Designing an antibody against a PC4 domain protein

The target is the transcriptional coactivator p15 (PC4) C-terminal domain-containing protein from Nitrospinae bacterium RIFCSPLOWO2_12_FULL_45_22.

Target sequence: MSQENKLVAEIQKNDLEVVRVSLTEYKGKDYFDIRLYYREDGDWRPTKKGLTLAIGLLPELKKAIQALDKALTQQQKKEL

Starting antibody Fv, numbered sequentially along each chain: VH: QVQLQQSGAELVKPGASVKISCKASGYTFTAYDINWVKQRPGKGLEWIGQIITGTGFVNYNGKFKGKATLTADKSSSTAYMQFSSLTSEDSAVYFCARDRLPEFDDEEYWGQGTTLTVSS VL: DIQMTQTTSSLSASLGDRVSISCRASQDVKKELNWYQQKPDGTVKLLIHYTNNLQSGVPSRFSGSGFGTDYSLTITNLEQEDIATYFCQQDFLYPLTFGAGTKLEIK

The two are predicted to dock like this:
Amino acid sequence: MSQENKLVAEIQKNDLEVVRVSLTEYKGKDYFDIRLYYREDGDWRPTKKGLTLAIGLLPELKKAIQALDKALTQQQKKEL
Amino acid sequence: QVQLQQSGAELVKPGASVKISCKASGYTFTAYDINWVKQRPGKGLEWIGQIITGTGFVNYNGKFKGKATLTADKSSSTAYMQFSSLTSEDSAVYFCARDRLPEFDDEEYWGQGTTLTVSS
Amino acid sequence: DIQMTQTTSSLSASLGDRVSISCRASQDVKKELNWYQQKPDGTVKLLIHYTNNLQSGVPSRFSGSGFGTDYSLTITNLEQEDIATYFCQQDFLYPLTFGAGTKLEIK
């Protein structure tokens, strides 16, 4: 992964894995990256599991996350 | 029928630049990512990087960052790899490969390879 | 970077034989291990992804196994068309890395 990433958020999946949300730039265009990282010798290393999308798609992702939240059953909501 | 057709062999001098093309056909170009791989004869394969054709974003192997530049032209369904400041270490066969789409399309396709010879 | 080691650089066998090609990773690659075939004419194709998932059109005499750091490709009932070099490749962590290859020759 590029060393030019700006870490925005991190979700701990377990002791060895985190999901990082980052901002990055390539050739004058802005992107966001959501990616699984693995702990290796005190550092976090990027895995191939993730996605990089143009920043202009962020509103559509927000809509998708809102739709996910609304689709949860009452039972599933107890886990939040 | 999916095909990746690479440009022909190149013979260049040290210090020059070269641009190798990979023309895709038989599928929606912007839906699949393209990897580039280096092979010196009798040696292993080295991953150079992956271009996300739909956005133009590139994941580089740090060894090739600054040496190789990956681009894509959506209008011609063609991926490109450009090298600068060539040395004899850059003499190799270079492949482009269309990645799989996990859960949707399990097929990976490779170009025929482009031989680059850097000779003084 | 994860180093992929194929200690056998070449292997010679007879038609109809069973052979296994070994690949060792410098760390656990979580079964994210692929096998590639390069024919003598230079063409490359993916045979197996994620340890043991055969790609479409690959004969069932090819199989893969392994976990952790140790993986193998097995070919049974060898045929003339199996003359090739076989590479393992991990796609667990960037950068993606390959083994040096094992050249298979048929006597």
């Amino acid at each position: 992964m590029s060393q030019e990433n700006k870490l925005v958020a991190e979700i701990q999946k377990n002791d060895l894995e985190v999901v990082r949300v980052s901002l990055t730039e390539y050739k004058g265009k802005d992107y966001f990256d959501i990616r699984l990282y693995y702990r290796e010798d005190g550092d976090w290393r990027p895995t191939k599991k993730g996605l990089t999308l143009a920043i202009g798609l962020l509103p559509e992702l927000k809509k998708a996350i809102q739709a996910l939240d609304k689709a949860l059953t009452q039972q599933q909501k107890k886990e939040l | 029928q999916v095909q990746l057709q690479q440009s022909g062999a190149e013979l260049v001098k040290p210090g020059a630049s070269v641009k190798i093309s990979c023309k895709a056909s038989g599928y929606t170009f912007t839906a699949y990512d393209i990897n580039w791989v280096k092979q010196r004869p009798g040696k292993g394969l080295e991953w150079i990087g992956q271009i996300i054709t739909g956005t133009g974003f590139v994941n580089y192997n740090g060894k090739f960052k600054g040496k190789a530049t990956l681009t894509a032209d959506k209008s011609s369904s063609t991926a490109y790899m450009q090298f600068s400041s060539l040395t004899s270490e850059d003499s190799a066969v270079y492949f482009c490969a269309r990645d799989r789409l996990p859960e949707f399309d399990d097929e990976e396709y490779w170009g025929q390879g482009t031989t680059l010879t850097v000779s003084s | 970077d994860i180093q992929m080691t194929q200690t056998t650089s070449s292997l010679s066998a007879s038609l109809g034989d069973r052979v296994s090609i070994s690949c060792r990773a410098s760390q656990d690659v979580k079964k994210e291990l692929n096998w590639y075939q390069q024919k003598p004419d230079g063409t490359v194709k993916l045979l197996i992804h994620y340890t043991n998932n055969l790609q479409s059109g690959v004969p069932s005499r090819f199989s893969g196994s392994g976990f952790g750091t140790d993986y193998s490709l097995t070919i049974t009932n060898l045929e003339q068309e199996d003359i090739a070099t076989y590479f393992c490749q991990q796609d667990f962590l960037y950068p993606l890395t390959f083994g040096a290859g094992t050249k298979l020759e048929i006597k």

All structures here, and all verdicts on whether binding rises, falls or holds, are computed rather than measured.

The first trial is heavy T55A + light L96Y. Heavy T55, in CDR-H2, packs on target Y31 and makes a backbone hydrogen bond to it, while light L96 grazes target K48. True or false: the variant binds about as well as the starting design, our baseline?

Prediction: false, it binds worse. No reliable pose emerges. Alanine may offer Y31 too little, or tyrosine may crowd the interface.

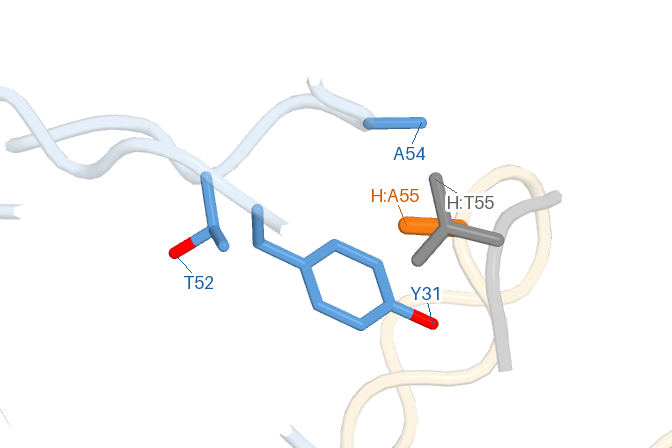
Heavy T55A near target Y31, T52 and A54, with the old side chain gray, the new one orange and the target's residues blue. Throughout, dashed lines are the polar contacts of just the one model drawn; the text goes by what most predictions agree on, which may be fewer bonds.

Next comes heavy T55V + heavy D99E + light L93I. T55 sits on target Y31, D99 in CDR-H3 forms a salt bridge with target K48, and L93 in CDR-L3 rests on target T47. Do these substitutions favor complex formation?

Prediction: they disfavor it. The placement becomes uncertain. Each change is conservative, but a missing hydroxyl, a longer acid or a shifted branch could spoil a close fit.

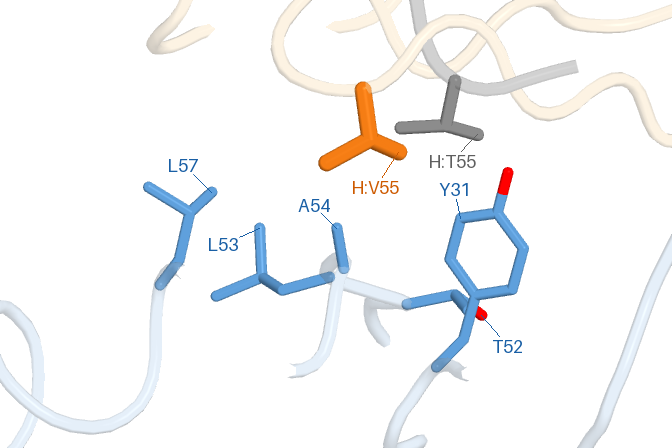
Heavy T55V near target Y31, T52 and A54.

Light Y94, in CDR-L3, makes backbone hydrogen bonds with target R45 and P46 and packs on K48. Is light Y94Q an upgrade?

Prediction: no, a downgrade, with no dependable pose. Glutamine can make the same backbone bonds, so the ring probably matters, perhaps as a broad surface for the lysine's hydrocarbon stem.

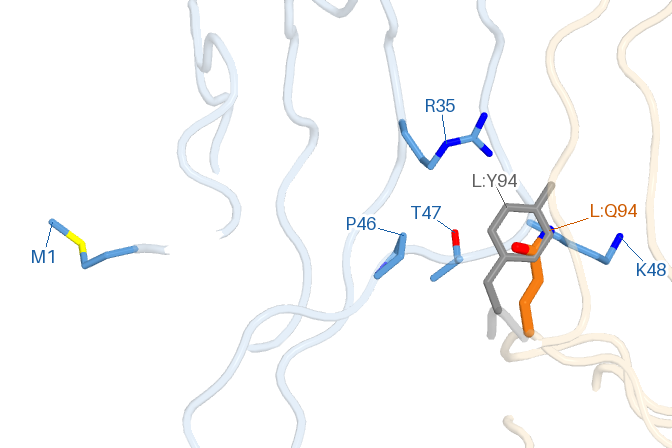
Light Y94Q near target P46, T47 and K48.

Now take heavy G56S + light K30E. G56 brushes target Y26 and Y31, and K30 in CDR-L1 packs on target Y38. Is it true that this variant and the baseline bind about equally?

Prediction: false, the variant binds worse. Its pose is unresolved. Reversing the charge near acidic target E17 could be unfavorable, though the serine may also contribute.

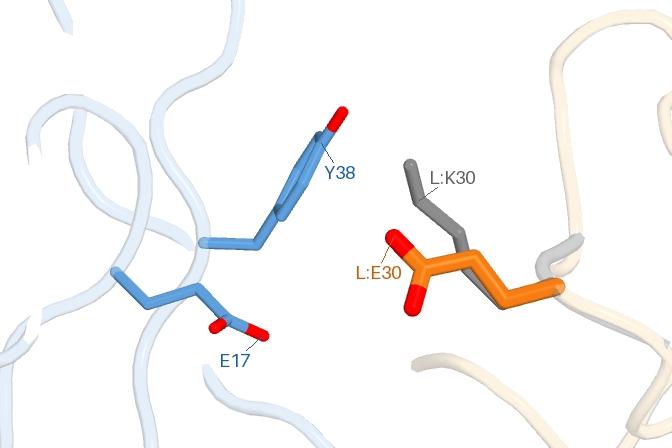
Light K30E near target E17 and Y38, overlaid on the earlier design's pose.

In light F92R + light Y94M, the first residue replaced packs on target Y38 and T47 and bonds backbone to backbone with K48. The second lies along target R45, P46 and K48. Is complex formation favored or disfavored?

Prediction: disfavored, and the binder finds no convincing position. Removing both rings while adding positive charge beside a basic loop is a plausible cause.

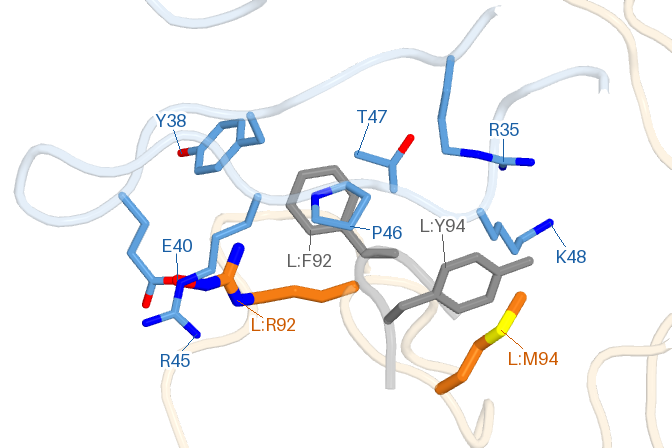
Light F92R + light Y94M near target Y38, P46, T47 and K48.

Heavy G56 has only glancing contact with target Y26 and Y31. Is heavy G56E an upgrade?

Prediction: yes, an upgrade. The glutamate forms a salt bridge with target K29, apparently using a charge that glycine cannot reach. This variant becomes the baseline.

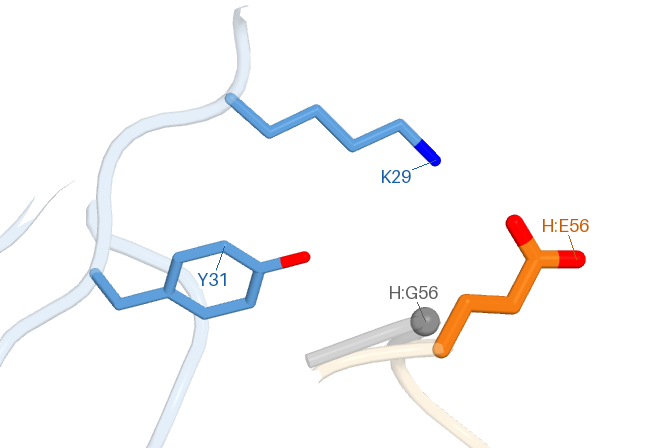
Heavy G56E near target K29 and Y31.

Consider heavy F57W + heavy D99W + light Y94Q. F57 packs on target T24, Y26, Y31 and T52, D99 pairs with target K48, and Y94 lies along the loop carrying that lysine. True or false: binding stays about the same?

Prediction: false, it is far worse, with no trustworthy pose. Bulky tryptophans may not fit, and K48 loses both an acid and a ring as partners.

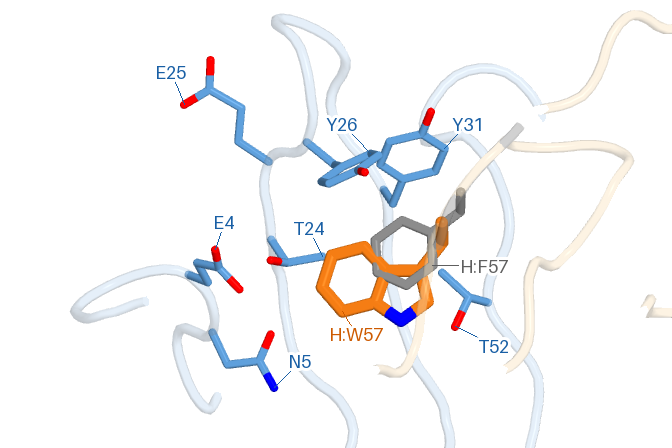
Heavy F57W near target T24, Y26, Y31 and T52.

In heavy A31K + heavy V58A, A31 in CDR-H1 has no lasting target contact and V58 packs on target Y26. Does the pair favor complex formation?

Prediction: it does, and both substitutions enter the baseline. Heavy K31 makes no steady contact, while A58 keeps Y26 and adds a backbone hydrogen bond to target Q3. Heavy F57, L70 and T71 gain contacts with target Q3, Y26 and K27, respectively, although light Q27 loses its bond to target E40. The smaller alanine may let the heavy chain settle closer, but it is not tested alone.

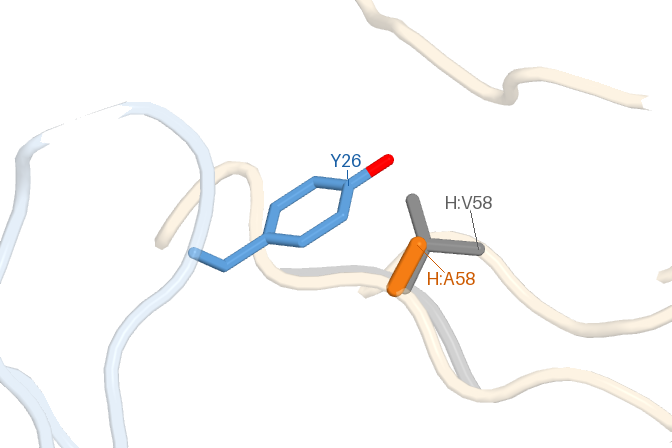
Heavy V58A beside target Y26.

Heavy T55A + light P95K alters the threonine against target Y31 and a CDR-L3 proline that skims target R45. Is it an upgrade?

Prediction: no, a steep downgrade, and the pose is uncertain. Losing proline may loosen the loop, and lysine may repel R45. Since T55A again has company, its share is unknown.

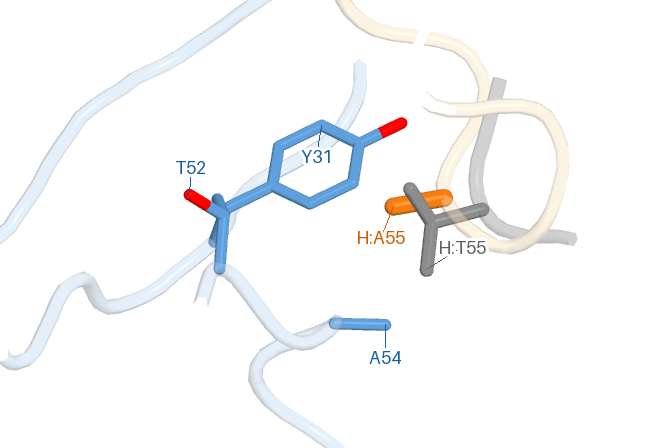
Heavy T55A near target Y31, T52 and A54, overlaid on the earlier design's pose.

Next is heavy F57Y + light F92L + light L93Y. F57 packs on target Q3, T24, Y26, Y31 and T52. F92 touches target Y38 and bonds to the K48 backbone, and L93 touches target R45 and T47. Is it true that the variant binds much like the baseline?

Prediction: false, it binds better, and all three are carried forward. Heavy Y57 keeps that packing except on Q3. Light L92 keeps the backbone bond and packs on target K49, while Y93 covers Y38 and T47. Light K30 leaves Y38 for a salt bridge with target E17, and light D1 gains a bond to target E40, though light D91 and Y94 shed some contact. Moving the ring from 92 to 93 may suit this surface, but no substitution can be credited alone.

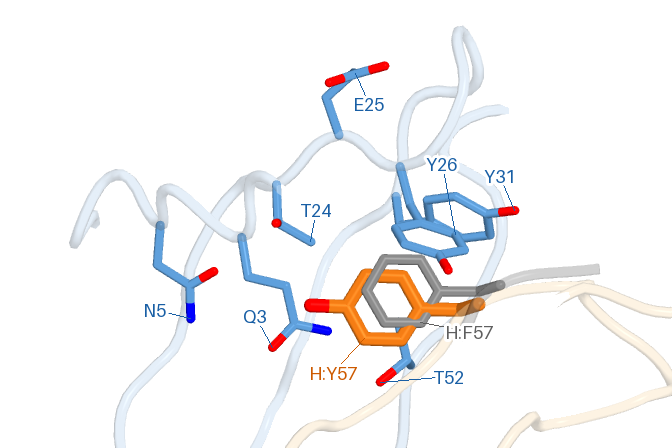
Heavy F57Y near target T24, Y26, Y31 and T52.

Light L92 now bonds to the backbone of target K48 and packs on K49. Is complex formation favored or disfavored by light L92R?

Prediction: strongly disfavored. The arginine keeps the backbone bond and pairs with target E17, but light K30 loses that same partner. With the new charge also close to K49, the likely result is added repulsion and no net gain in pairing.

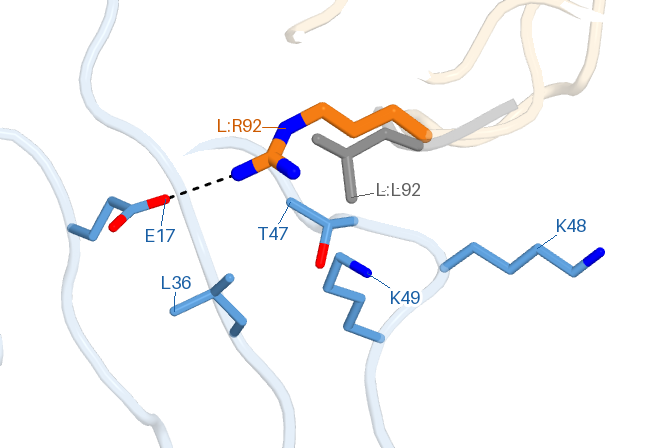
Light L92R near target E17, K48 and K49.

In light Q27I + light Y94Q, Q27 only grazes target Y38. Y94 has backbone hydrogen bonds with target Y38 and P46 and packs on P46, T47 and K48. Is this an upgrade?

Prediction: no, a large downgrade. I27 still only grazes Y38, and Q94 keeps the loop contacts but loses the Y38 bond. Given the earlier result for Y94Q alone, the missing ring is the likelier cause.

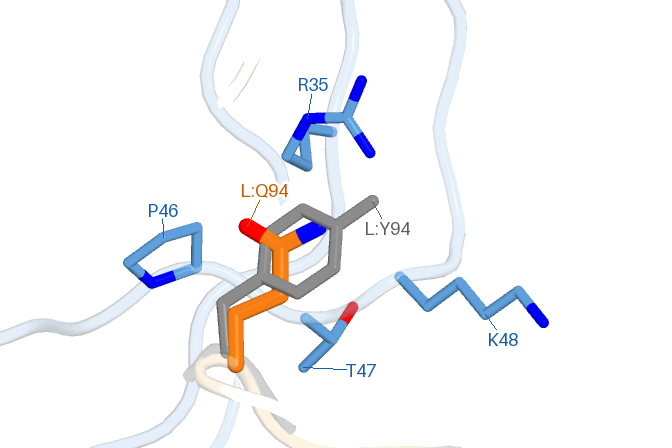
Light Y94Q near target P46, T47 and K48.

Light D91S + light L92F + light Y94N changes three residues around target K48: D91 forms a salt bridge with it, L92 bonds to its backbone and Y94 packs on it. True or false: binding is roughly unchanged?

Prediction: false, it is far worse, with no settled pose. Taking both an acid and a ring from K48 probably undermines this anchor.

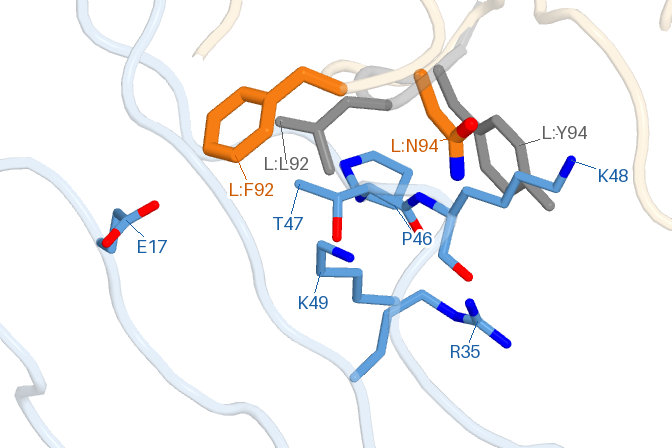
Light L92F + light Y94N near target T47, K48 and K49, overlaid on the earlier design's pose.

Light Y93 packs on target Y38 and T47. Does light Y93I favor complex formation?

Prediction: it disfavors it. Isoleucine touches Y38 and R45 instead, and neighboring residues gain packing on target Y38 and E40. However, light L92 loses hold of target K48 and K49, and the bridge from light K30 to target E17 goes. Tyrosine seems to keep this region better aligned.

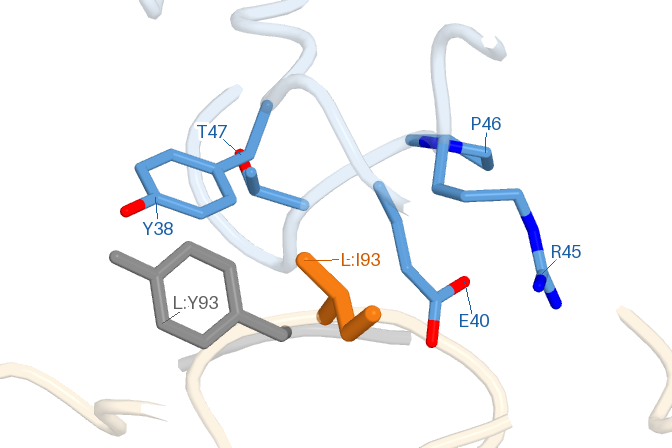
Light Y93I near target Y38, R45 and T47.

Heavy T55 still packs on target Y31 and makes a backbone hydrogen bond to it. Is heavy T55S an upgrade?

Prediction: no, more of a sidegrade, so the baseline keeps threonine. Serine retains the bond and loses the packing, while heavy Y57 gains contact with target Q3. The methyl group appears dispensable.

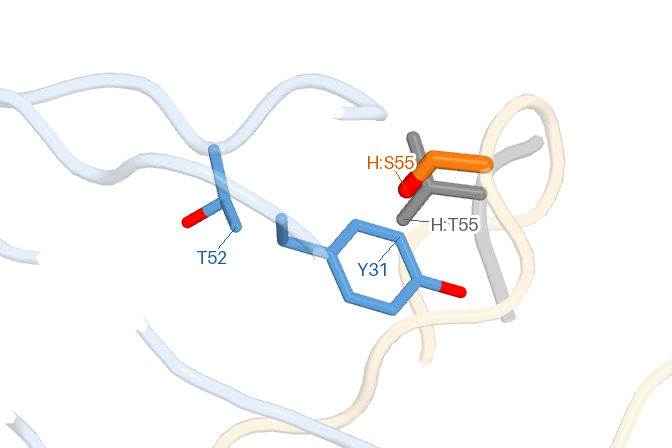
Heavy T55S near target Y31 and T52.

Heavy E56 forms a salt bridge with target K29. Is it true that heavy E56W binds about as well as the baseline?

Prediction: false, it binds worse. Tryptophan only skims target Y26, K29 and Y31. Light D91 gains packing on target K48, but that apparently cannot replace the charge pair.

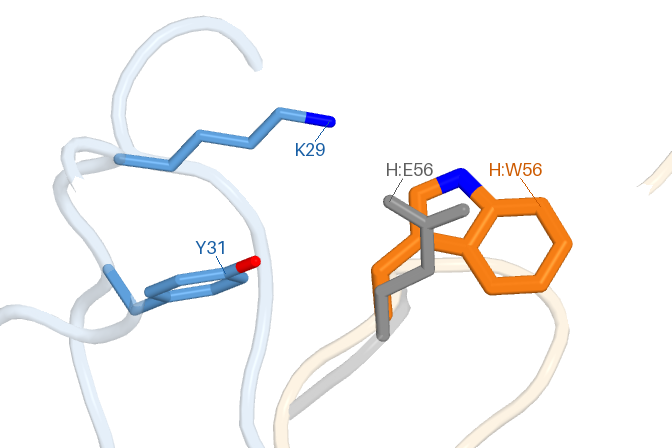
Heavy E56W near target K29 and Y31.

In heavy Y32H + heavy I52Q, Y32 has no steady target contact and I52 just reaches target T52. Is complex formation favored or disfavored?

Prediction: favored, and both are kept. H32 still has no steady contact, and Q52 only brushes target R35 and T52. Heavy Y57 gains a hydrogen bond to target Q3, while heavy T55 loses its packing on target Y31. These small shifts do not clearly explain the gain.

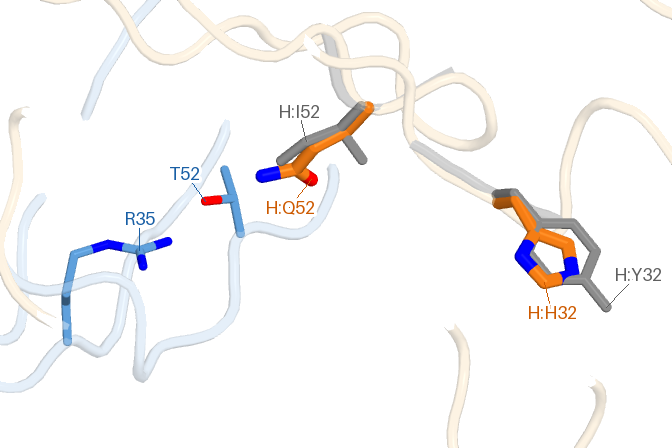
Heavy Y32H + heavy I52Q near target R35 and T52.

That variant is the best overall, with a confident modelled interface and far better predicted binding than the start. It carries heavy A31K + Y32H + I52Q + G56E + F57Y + V58A and light F92L + L93Y.

Final sequence: VH: QVQLQQSGAELVKPGASVKISCKASGYTFTKHDINWVKQRPGKGLEWIGQIQTGTEYANYNGKFKGKATLTADKSSSTAYMQFSSLTSEDSAVYFCARDRLPEFDDEEYWGQGTTLTVSS VL: DIQMTQTTSSLSASLGDRVSISCRASQDVKKELNWYQQKPDGTVKLLIHYTNNLQSGVPSRFSGSGFGTDYSLTITNLEQEDIATYFCQQDLYYPLTFGAGTKLEIK

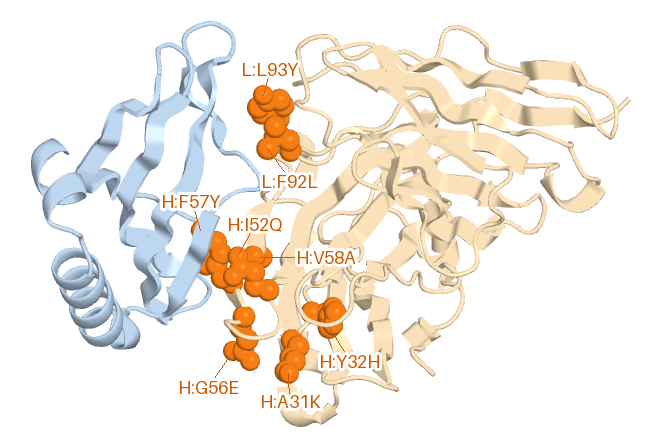
The final complex, with the target pale blue, the binder pale orange and side chains that differ from the start as orange spheres.

So what does this target want? Along its basic loop, the predictions favor acids: light D91 and heavy D99 for target K48, light E32 for K49 and light D1 for R45. They also favor tyrosines at light 93 and 94, covering target Y38 and P46 to K48, with uncharged leucine at light 92 and lysine at light 30 to meet target E17.

On the face around target Y26 and Y31, they favor tyrosine at heavy 57, supported by heavy Y60, with glutamate at heavy 56 for target K29. Threonine or serine suits heavy 55, and a small residue seems to suit heavy 58.

The predictions argue against arginine at light 92, isoleucine at light 93, losing the ring at light 94 and trading the heavy 56 acid for bulk. Removing the acids around target K48 also looks risky, though that is only tried alongside other substitutions.